The DUF211 domain-containing protein from Thermoproteota poses a problem of mixed chemistry. Its largely helical site sets acidic and basic side chains among aliphatic and neutral polar ones, so a binder must cover nonpolar surface without leaving buried polar groups unpaired.

Target sequence: MGILRAVLDVLIPIKGIGIDELSLVLERVRGVEGVNITVKEIDVETESILIVIEGRDIDLKEVERELLNYGGVIHSIDQVISGKKIVEIPEFLYEL

Starting antibody Fv: VH: QVQLQESGPGLVKPSETLSLTCTVSGFSGKVVMWHWVRQAPGKGLEWLGVIFNDGDTLYNTPFTSRLTISVDTSKNQFSLKLSSVTAADTAVYYCARQDYGGDYHWGQGTLVTVSS VL: EIVLTQSPDFQSVTPKEKVTITCRASQSVFKSLHWYQQKPDQSPKLLIKHGSELESGIPSRFSGSGSGTDFTLTINSLEAEDAATYYCQQDQLGRLTFGQGTKLEIK

Computed backbone of the complex, before any changes:
């Protein structure tokens, strides 16, 4: 029950923690079972990253607090899946 | 220019409740967390607990049954109550705020003595 | 609980010398390790955050290095006012722990 997946669009400073270490930091958050971080674009001082977090009853408040500690700001929450099972977007909607 | 000031009774009798308030003034960045830390005379720093901006709390394990941390956002104050105190609770008590990006700002500390 | 162990507990040092203090974490704290200076009857003062980031207003003779479990605070060319107790601190998931402290005295 609770949040099973969240997809976060995050801006984070280029200097500081790398995405490899950040993924492990987030793995320690309550309810998190897996983390995927993909770099979307890099600017002079910041990078835009897509963070996919999966698990059971994920504590998104704790996720945000850890990101803020490293200067990361959630720009948008692009997907949230909650409940007992993951409900994916039907394939025919991907083409819209 | 951020200032944190602890206040409360300097003397508390054994078995009673130690009660402290931390008042925050001045401009600062976005606050993430509010901590209480203490230091017994001649000893190191001991974390007591934290209250987050959303009101959630975490307490250090030895204090989970005796400690309450709360916040009054209307007064820019957060407080500590530690029940059933003994002489072992004699310490300098510090409040600290943790800001965005990992900065910490500490109060000046206040000595609380537990004695009959 | 993440335990931080500092070394040495105490060091008597000569001015102008280089001083190295270490902090070892019982499990990885990644870069979430901070260094403080505390003088008698004063509150702790943040020197270094996230292993190596020098806090504003702190002299450049202070530096930090390390990641994961092993961290080092270095004072290049020690000055008399650097006599103090130094603490490392971690803050994983909002829970703080401190090293036991390293006291530096001037010879």
């Amino acid at each position: 029950m609770g949040i099973l997946r969240a997809v976060l669009d995050v801006l984070i400073p280029i200097k500081g923690i790398g995405i490899d270490e950040l993924s492990l930091v987030l793995e320690r958050v309550r309810g998190v079972e897996g983390v995927n971080i993909t770099v979307k674009e890099i600017d002079v001082e910041t990078e835009s990253i897509l963070i996919v977090i999966e698990g059971r009853d994920i504590d998104l408040k704790e996720v945000e607090r850890e990101l803020l500690n490293y200067g990361g700001v959630i720009h948008s929450i692009d997907q949230v899946i909650s409940g007992k099972k993951i409900v994916e977007i039907p394939e025919f909607l991907y083409e819209l | 220019q951020v200032q944190l000031q602890e206040s409360g009774p300097g003397l508390v009798k054994p078995s009673e409740t130690l009660s402290l308030t931390c008042t925050v003034s001045g401009f600062s960045g976005k606050v993430v967390m509010w901590h209480w830390v203490r230091q017994a005379p001649g000893k190191g720093l001991e974390w007591l607990g934290v209250i987050f901006n959303d009101g959630d709390t975490l307490y250090n394990t030895p204090f989970t049954s005796r400690l309450t941390i709360s916040v009054d956002t209307s007064k820019n104050q957060f407080s500590l109550k530690l029940s059933s105190v003994t002489a072992a609770d004699t310490a300098v008590y510090y409040c600290a705020r943790q800001d965005y990006g990992g900065d910490y700002h500490w109060g000046q500390g206040t000595l609380v003595t537990v004695s009959s | 609980e993440i335990v931080l162990t500092q070394s040495p507990d105490f060091q008597s040092v000569t001015p102008k010398e280089k001083v190295t203090i270490t902090c070892r974490a019982s499990q990885s704290v990644f870069k979430s390790l901070h260094w403080y200076q505390q003088k008698p009857d004063q509150s702790p003062k943040l020197l270094i955050k996230h292993g190596s980031e020098l806090e504003s207003g702190i002299p450049s003779r202070f530096s930090g290095s390390g990641s994961g479990t092993d961290f080092t605070l270095t004072i290049n060319s020690l000055e008399a006012e650097d006599a103090a107790t130094y603490y490392c601190q971690q803050d994983q998931l909002g829970r703080l722990t401190f090293g036991q402290g390293t006291k530096l005295e001037i010879k």

All structures were computer-generated, and every effect on binding was predicted by scoring them, with nothing measured. Each round applied one or more swaps to the best design so far, called the template. Numbering is sequential along each chain; binder residues are marked VH or VL, and unmarked residues belong to the target.

## Round 1: VH M33Q + VH G101Y

VH M33 rested against R65, and VH G101 shared a backbone hydrogen bond with L68. The double swap scored far below the template and could not be placed confidently on the target. Tyrosine may have crowded a close backbone approach, though its effect could not be separated from the glutamine's.

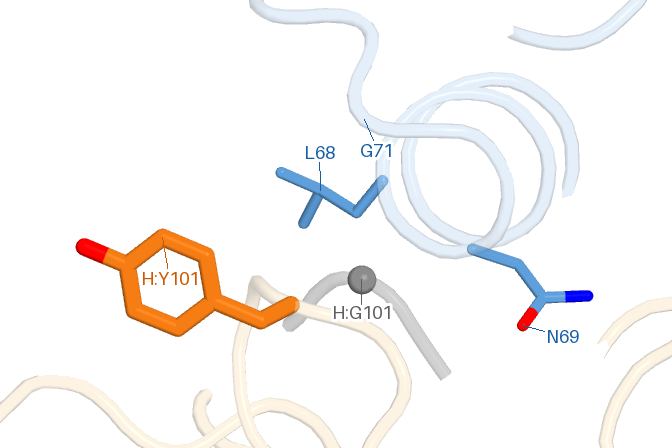
VH G101Y near L68, N69 and G71, with the old side chain gray, the new one orange and target residues blue. Throughout, dashed lines are the polar contacts of just the one model drawn; some don't hold up in repeat predictions, and the text doesn't count them.

## Round 2: VL V29F

VL V29, in CDR-L1, only grazed Y70. With phenylalanine there, the design fell far below the template. No reliable pose emerged, perhaps because the larger ring distorted a loop that carried several other contacts.

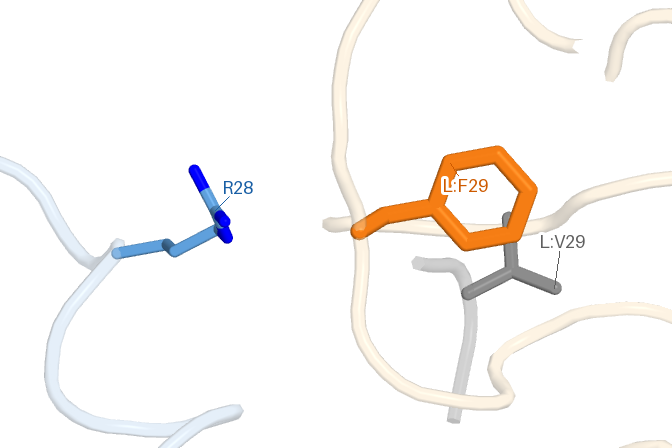
VL V29F beside target R28.

## Round 3: VH D54Q

VH D54 lay against K61 and formed salt bridges with both K61 and R65. Glutamine scored far below it, and the binding geometry became uncertain. A neutral amide was probably a poor substitute for a carboxylate facing these basic side chains.

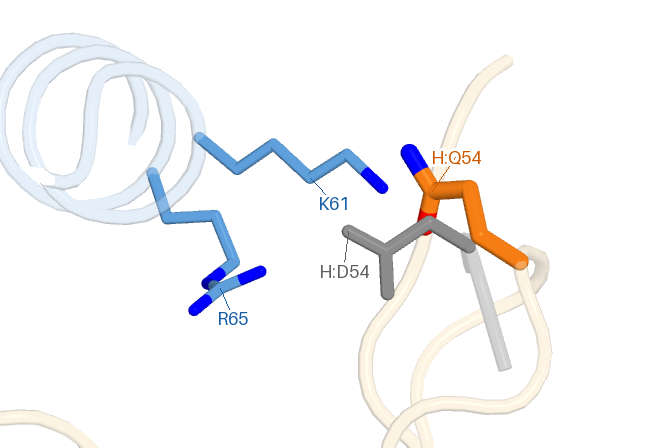
VH D54Q with K61 and R65, the variant laid onto the template's pose.

## Round 4: VL S32N

The small, polar VL S32 was hydrogen-bonded to Y70. This swap scored below the template and gave no dependable pose. Asparagine can also form hydrogen bonds, but its extra bulk and different geometry may not have suited the space.

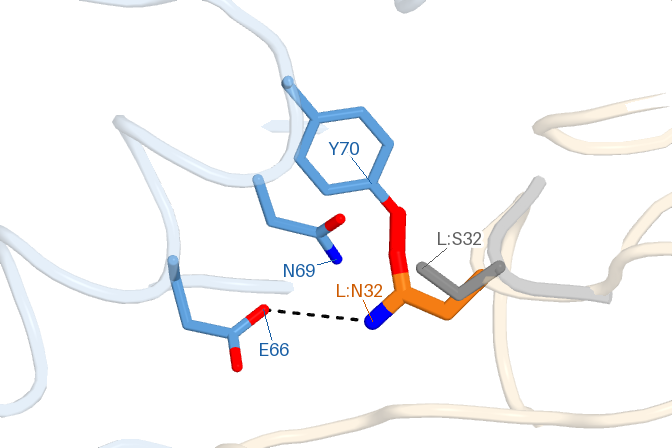
VL S32N among E66, N69 and Y70.

## Round 5: VH G102Y + VL F30L

VH G102 brushed N69, while VL F30 covered L24, V25 and R28. Together the swaps landed far below the template, without a convincing placement. Crowding by the new ring in CDR-H3 was one possible cause, and a poor fit of leucine against the helix was another.

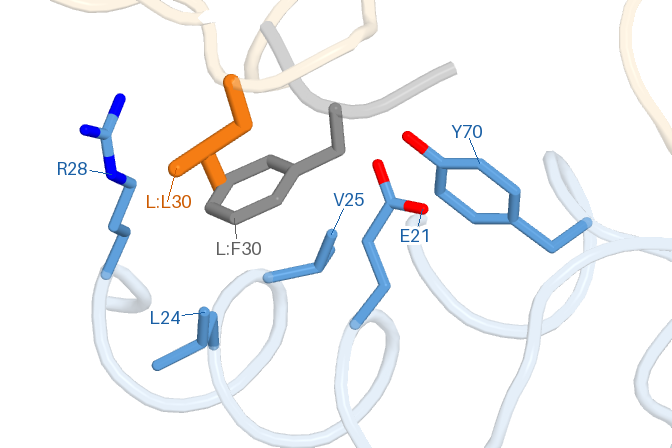
VL F30L facing E21, L24, V25, R28 and Y70.

## Round 6: VH D56I + VL S28A

VH D56 had marginal contact with K61 and R65, and VL S28 hydrogen-bonded to R28 through its backbone. The pair scored about level with the template and was not kept.

VL A28 retained the backbone bond, which evidently needed no serine hydroxyl, while VH I56 found no steady partner. VL Q92 gained packing on R28, but VH D54 lost its salt bridge to K61 and VH Y100 its packing on G71. These shifts may have offset one another.

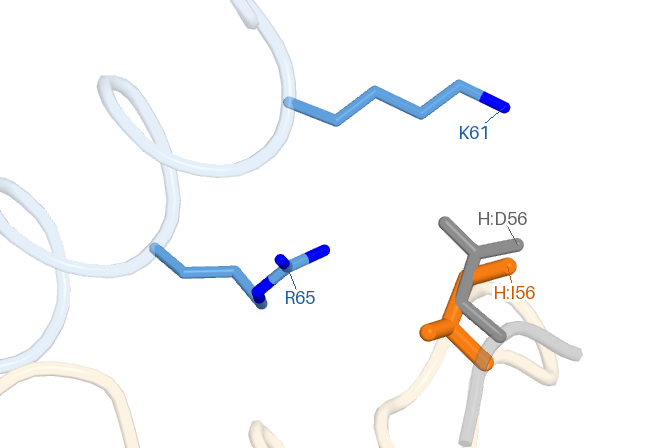
VH D56I near K61 and R65.

## Round 7: VL G94A

VL G94, in CDR-L3, scarcely reached E66. The alanine variant scored above the template and replaced it.

Contact with E66 stayed marginal, while VH Q98 lost its hydrogen bond to N69 and VH Y100 its packing on G71 and V73. The contacts therefore did not explain the gain. Alanine may have steadied the loop by limiting its backbone freedom.

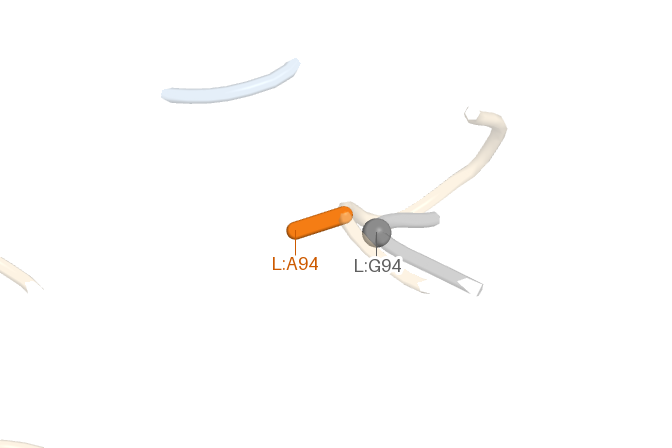
VL G94A, with no target residue close enough to be drawn.

## Round 8: VH Y100I

In the new template, VH Y100 leaned on L68. Isoleucine lifted the score far above that template and was carried forward alongside VL A94.

VH I100 packed against both L68 and G71. Nearby, VH V32 met L68, VH Q98 regained its bond to N69, and VH G102 formed a backbone-to-backbone hydrogen bond with N69. The packing of VH M33 on R65 and the bond from VL Q92 to R28 were lost. A compact aliphatic side chain probably let CDR-H3 settle closer than the aromatic ring had allowed.

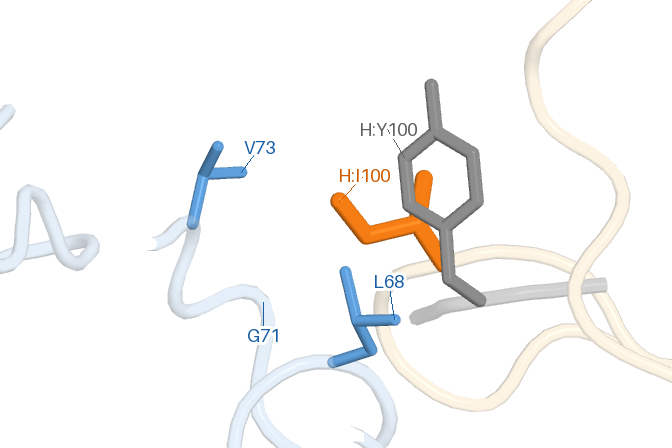
VH Y100I beside L68, G71 and V73.

## Round 9: VL S28F + VL D91Q

VL S28 held R28 through its backbone, and VL D91 hydrogen-bonded to N69. The result was a score far below the template.

Both bonds survived, and VL Q91 added packing on N69. However, the backbone bond between VL S32 and Y70 disappeared, as did the bond between VL S67 and E21. The larger side chains may have nudged VL out of position, but neither could be blamed alone.

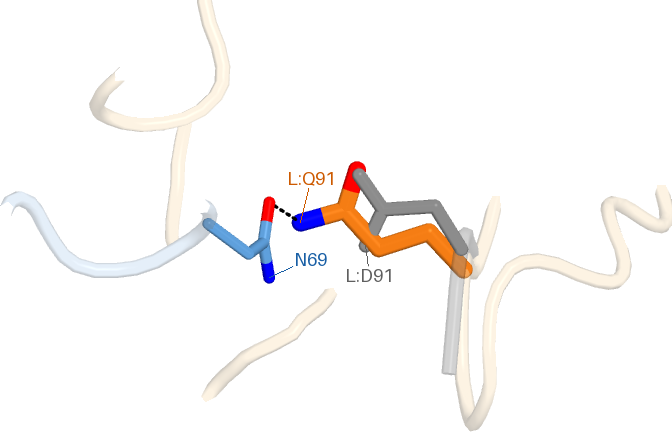
VL D91Q next to N69.

## Round 10: VH F52T

The ring of VH F52 lay against R65. Threonine scored far below the template, leaving the complex without a trustworthy pose. An aromatic face suits arginine's flat, charged group and aliphatic stem, and threonine was likely too small to offer the same support.

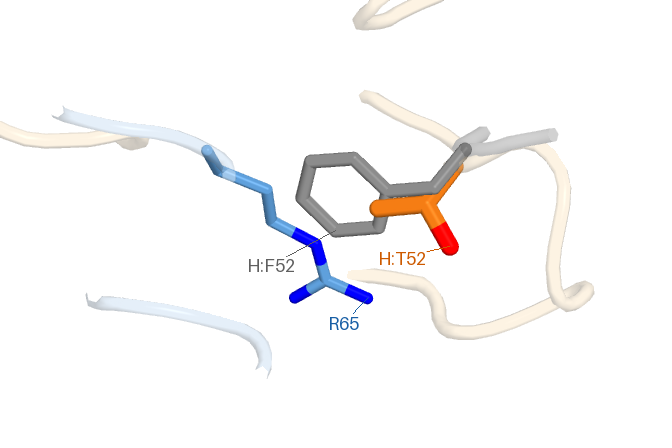
VH F52T with R65, the variant superimposed on the template's pose.

## Round 11: VH G102N + VL F30M

VH G102 now shared a backbone bond with N69, and VL F30 still covered L24, V25 and R28. This combination came in far below the template, and its placement was unresolved. Asparagine may have been too large for the close approach to N69, or flexible methionine may have packed poorly.

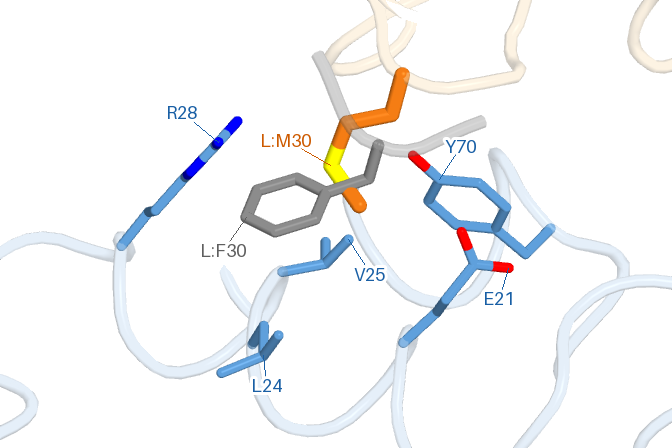
VL F30M near E21, L24, V25, R28 and Y70.

## Round 12: VL K31H

VL K31 formed a salt bridge with E21. Histidine put the design below the template.

VL H31 packed against E21 and hydrogen-bonded to it, but the ion pair was gone. VL Q92 regained its bond to R28, while VL S32 lost its backbone bond to Y70 and VL S67 its bond to E21. Shorter and mostly neutral, histidine probably could not replace lysine's reach and charge.

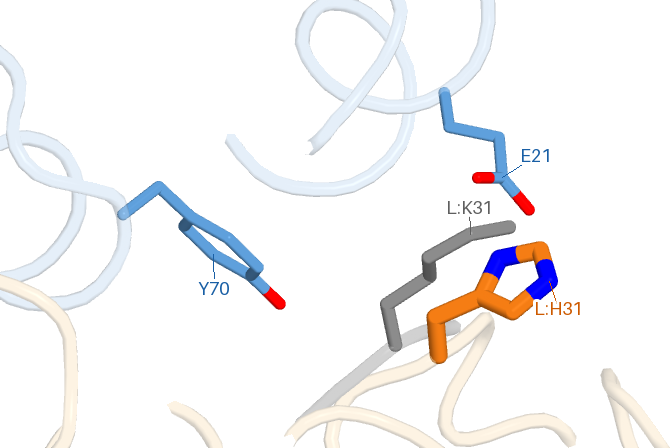
VL K31H with E21 and Y70.

## Round 13: VL S32N + VL L93I

VL S32 bonded to Y70 through backbone and side chain. VL L93 nestled against V29, E62 and E66, with a backbone bond to E66. Swapping both gave a score far below the template and no credible pose. Asparagine had already cost ground alone in round 4, on an earlier template; isoleucine's branching near the backbone may have added to the damage.

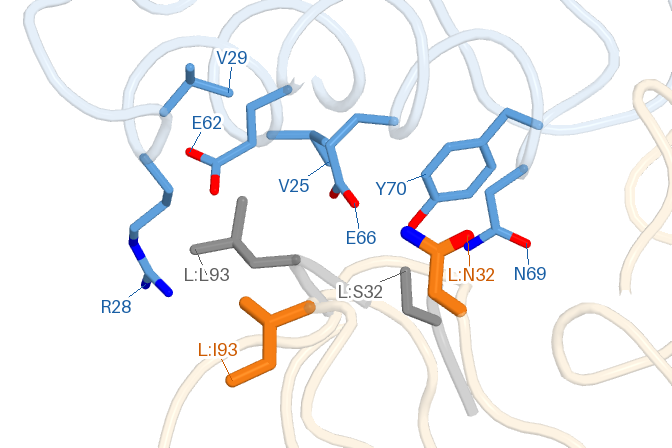
VL S32N + VL L93I laid onto the template's pose, near target residues including V29, E62, E66 and Y70.

## Round 14: VH G102A + VL F30I

The backbone of VH G102 was bonded to that of N69, and VL F30 sat over L24, V25 and R28. The variant scored above the template, and both swaps were kept.

VH A102 preserved the backbone bond, and VL I30 extended the ring's former contacts to E21. VL K31 gained packing on Y70, and hydrogen bonds formed from VL H50 to N69 and from VL Q92 to R28, although VH Q98 lost its bond to N69. Comparison with rounds 5 and 11 suggested that VH 102 had room only for a small residue, that VL 30 preferred isoleucine's shape to leucine's or methionine's, or both. Neither position was varied alone.

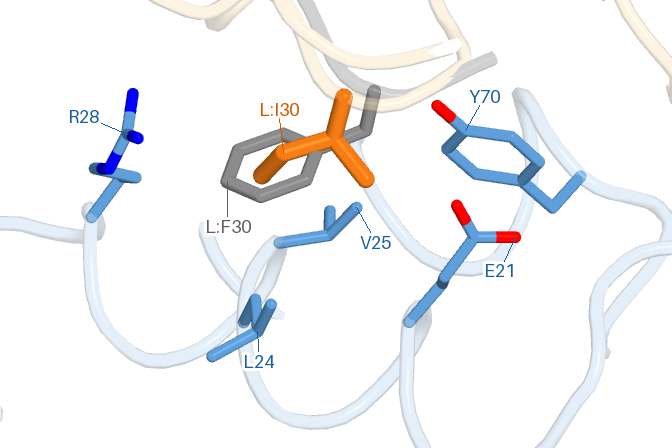
VL F30I against E21, L24, V25, R28 and Y70.

## Round 15: VL L93R

VL L93 contacted V29, E62 and E66 and kept its backbone bond to E66. Arginine sent the score far below the template. The Fv adopted a different pose, with VL R93 against V39. Despite the nearby glutamates, the original spot seemed to favor nonpolar packing over a complementary charge.

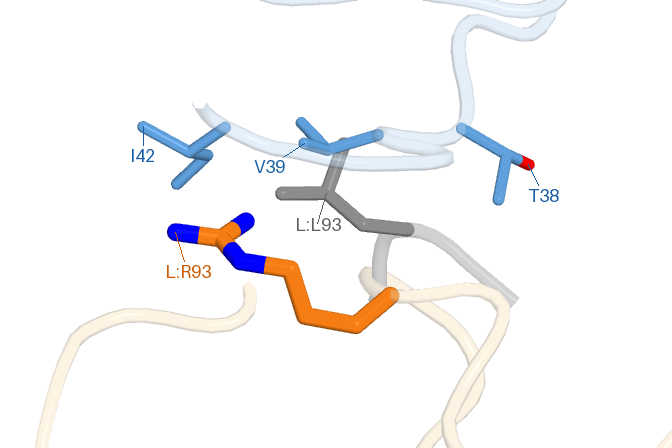
VL L93R near T38, V39 and I42, with the old binder laid onto the new pose.

## The final design

The best design came from round 14 and carried VH Y100I + VH G102A + VL F30I + VL G94A. It scored far above the starting Fv, and its interface was predicted with confidence.

Final sequence: VH: QVQLQESGPGLVKPSETLSLTCTVSGFSGKVVMWHWVRQAPGKGLEWLGVIFNDGDTLYNTPFTSRLTISVDTSKNQFSLKLSSVTAADTAVYYCARQDIGADYHWGQGTLVTVSS VL: EIVLTQSPDFQSVTPKEKVTITCRASQSVIKSLHWYQQKPDQSPKLLIKHGSELESGIPSRFSGSGSGTDFTLTINSLEAEDAATYYCQQDQLARLTFGQGTKLEIK

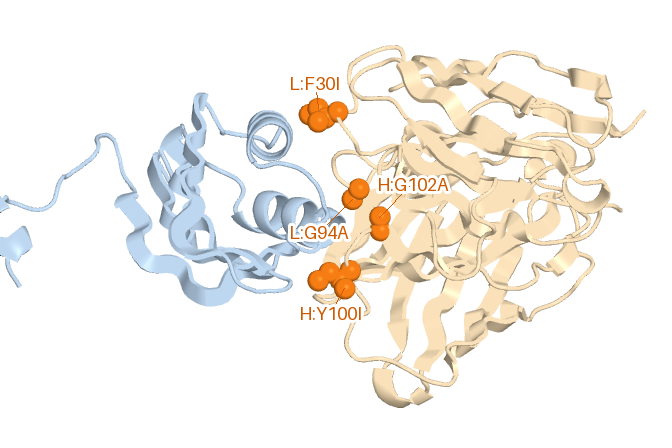
The whole final complex, with the target pale blue, the binder pale orange and side chains that differ from the start as orange spheres.

## What the target wants

At K61 and R65, the predictions favored a carboxylate at VH 54 and an aromatic ring at VH 52. VH D56 also formed salt bridges there in the final model, although an earlier double swap had removed it at no clear cost. Along L68 to G71, they favored isoleucine over tyrosine at VH 100, followed by small residues, VH G101 and VH A102, whose backbones bonded to the target's.

In VL, the preferred design placed VL I30 over L24 and V25, positively charged VL K31 against E21, and small, polar VL S32 beside Y70. VL D91 bonded to N69, while VL L93 covered V29 and the neighboring glutamates, with alanine favored over glycine at VL 94.

Single swaps argued against removing the charge at VH 54 or VL 31, shrinking VH 52, enlarging VL 29 or VL 32, and placing arginine at VL 93. Larger residues at VH 101, VH 102, VL 28 and VL 91 also looked risky, apart from alanine at VH 102, but that evidence came only from paired swaps.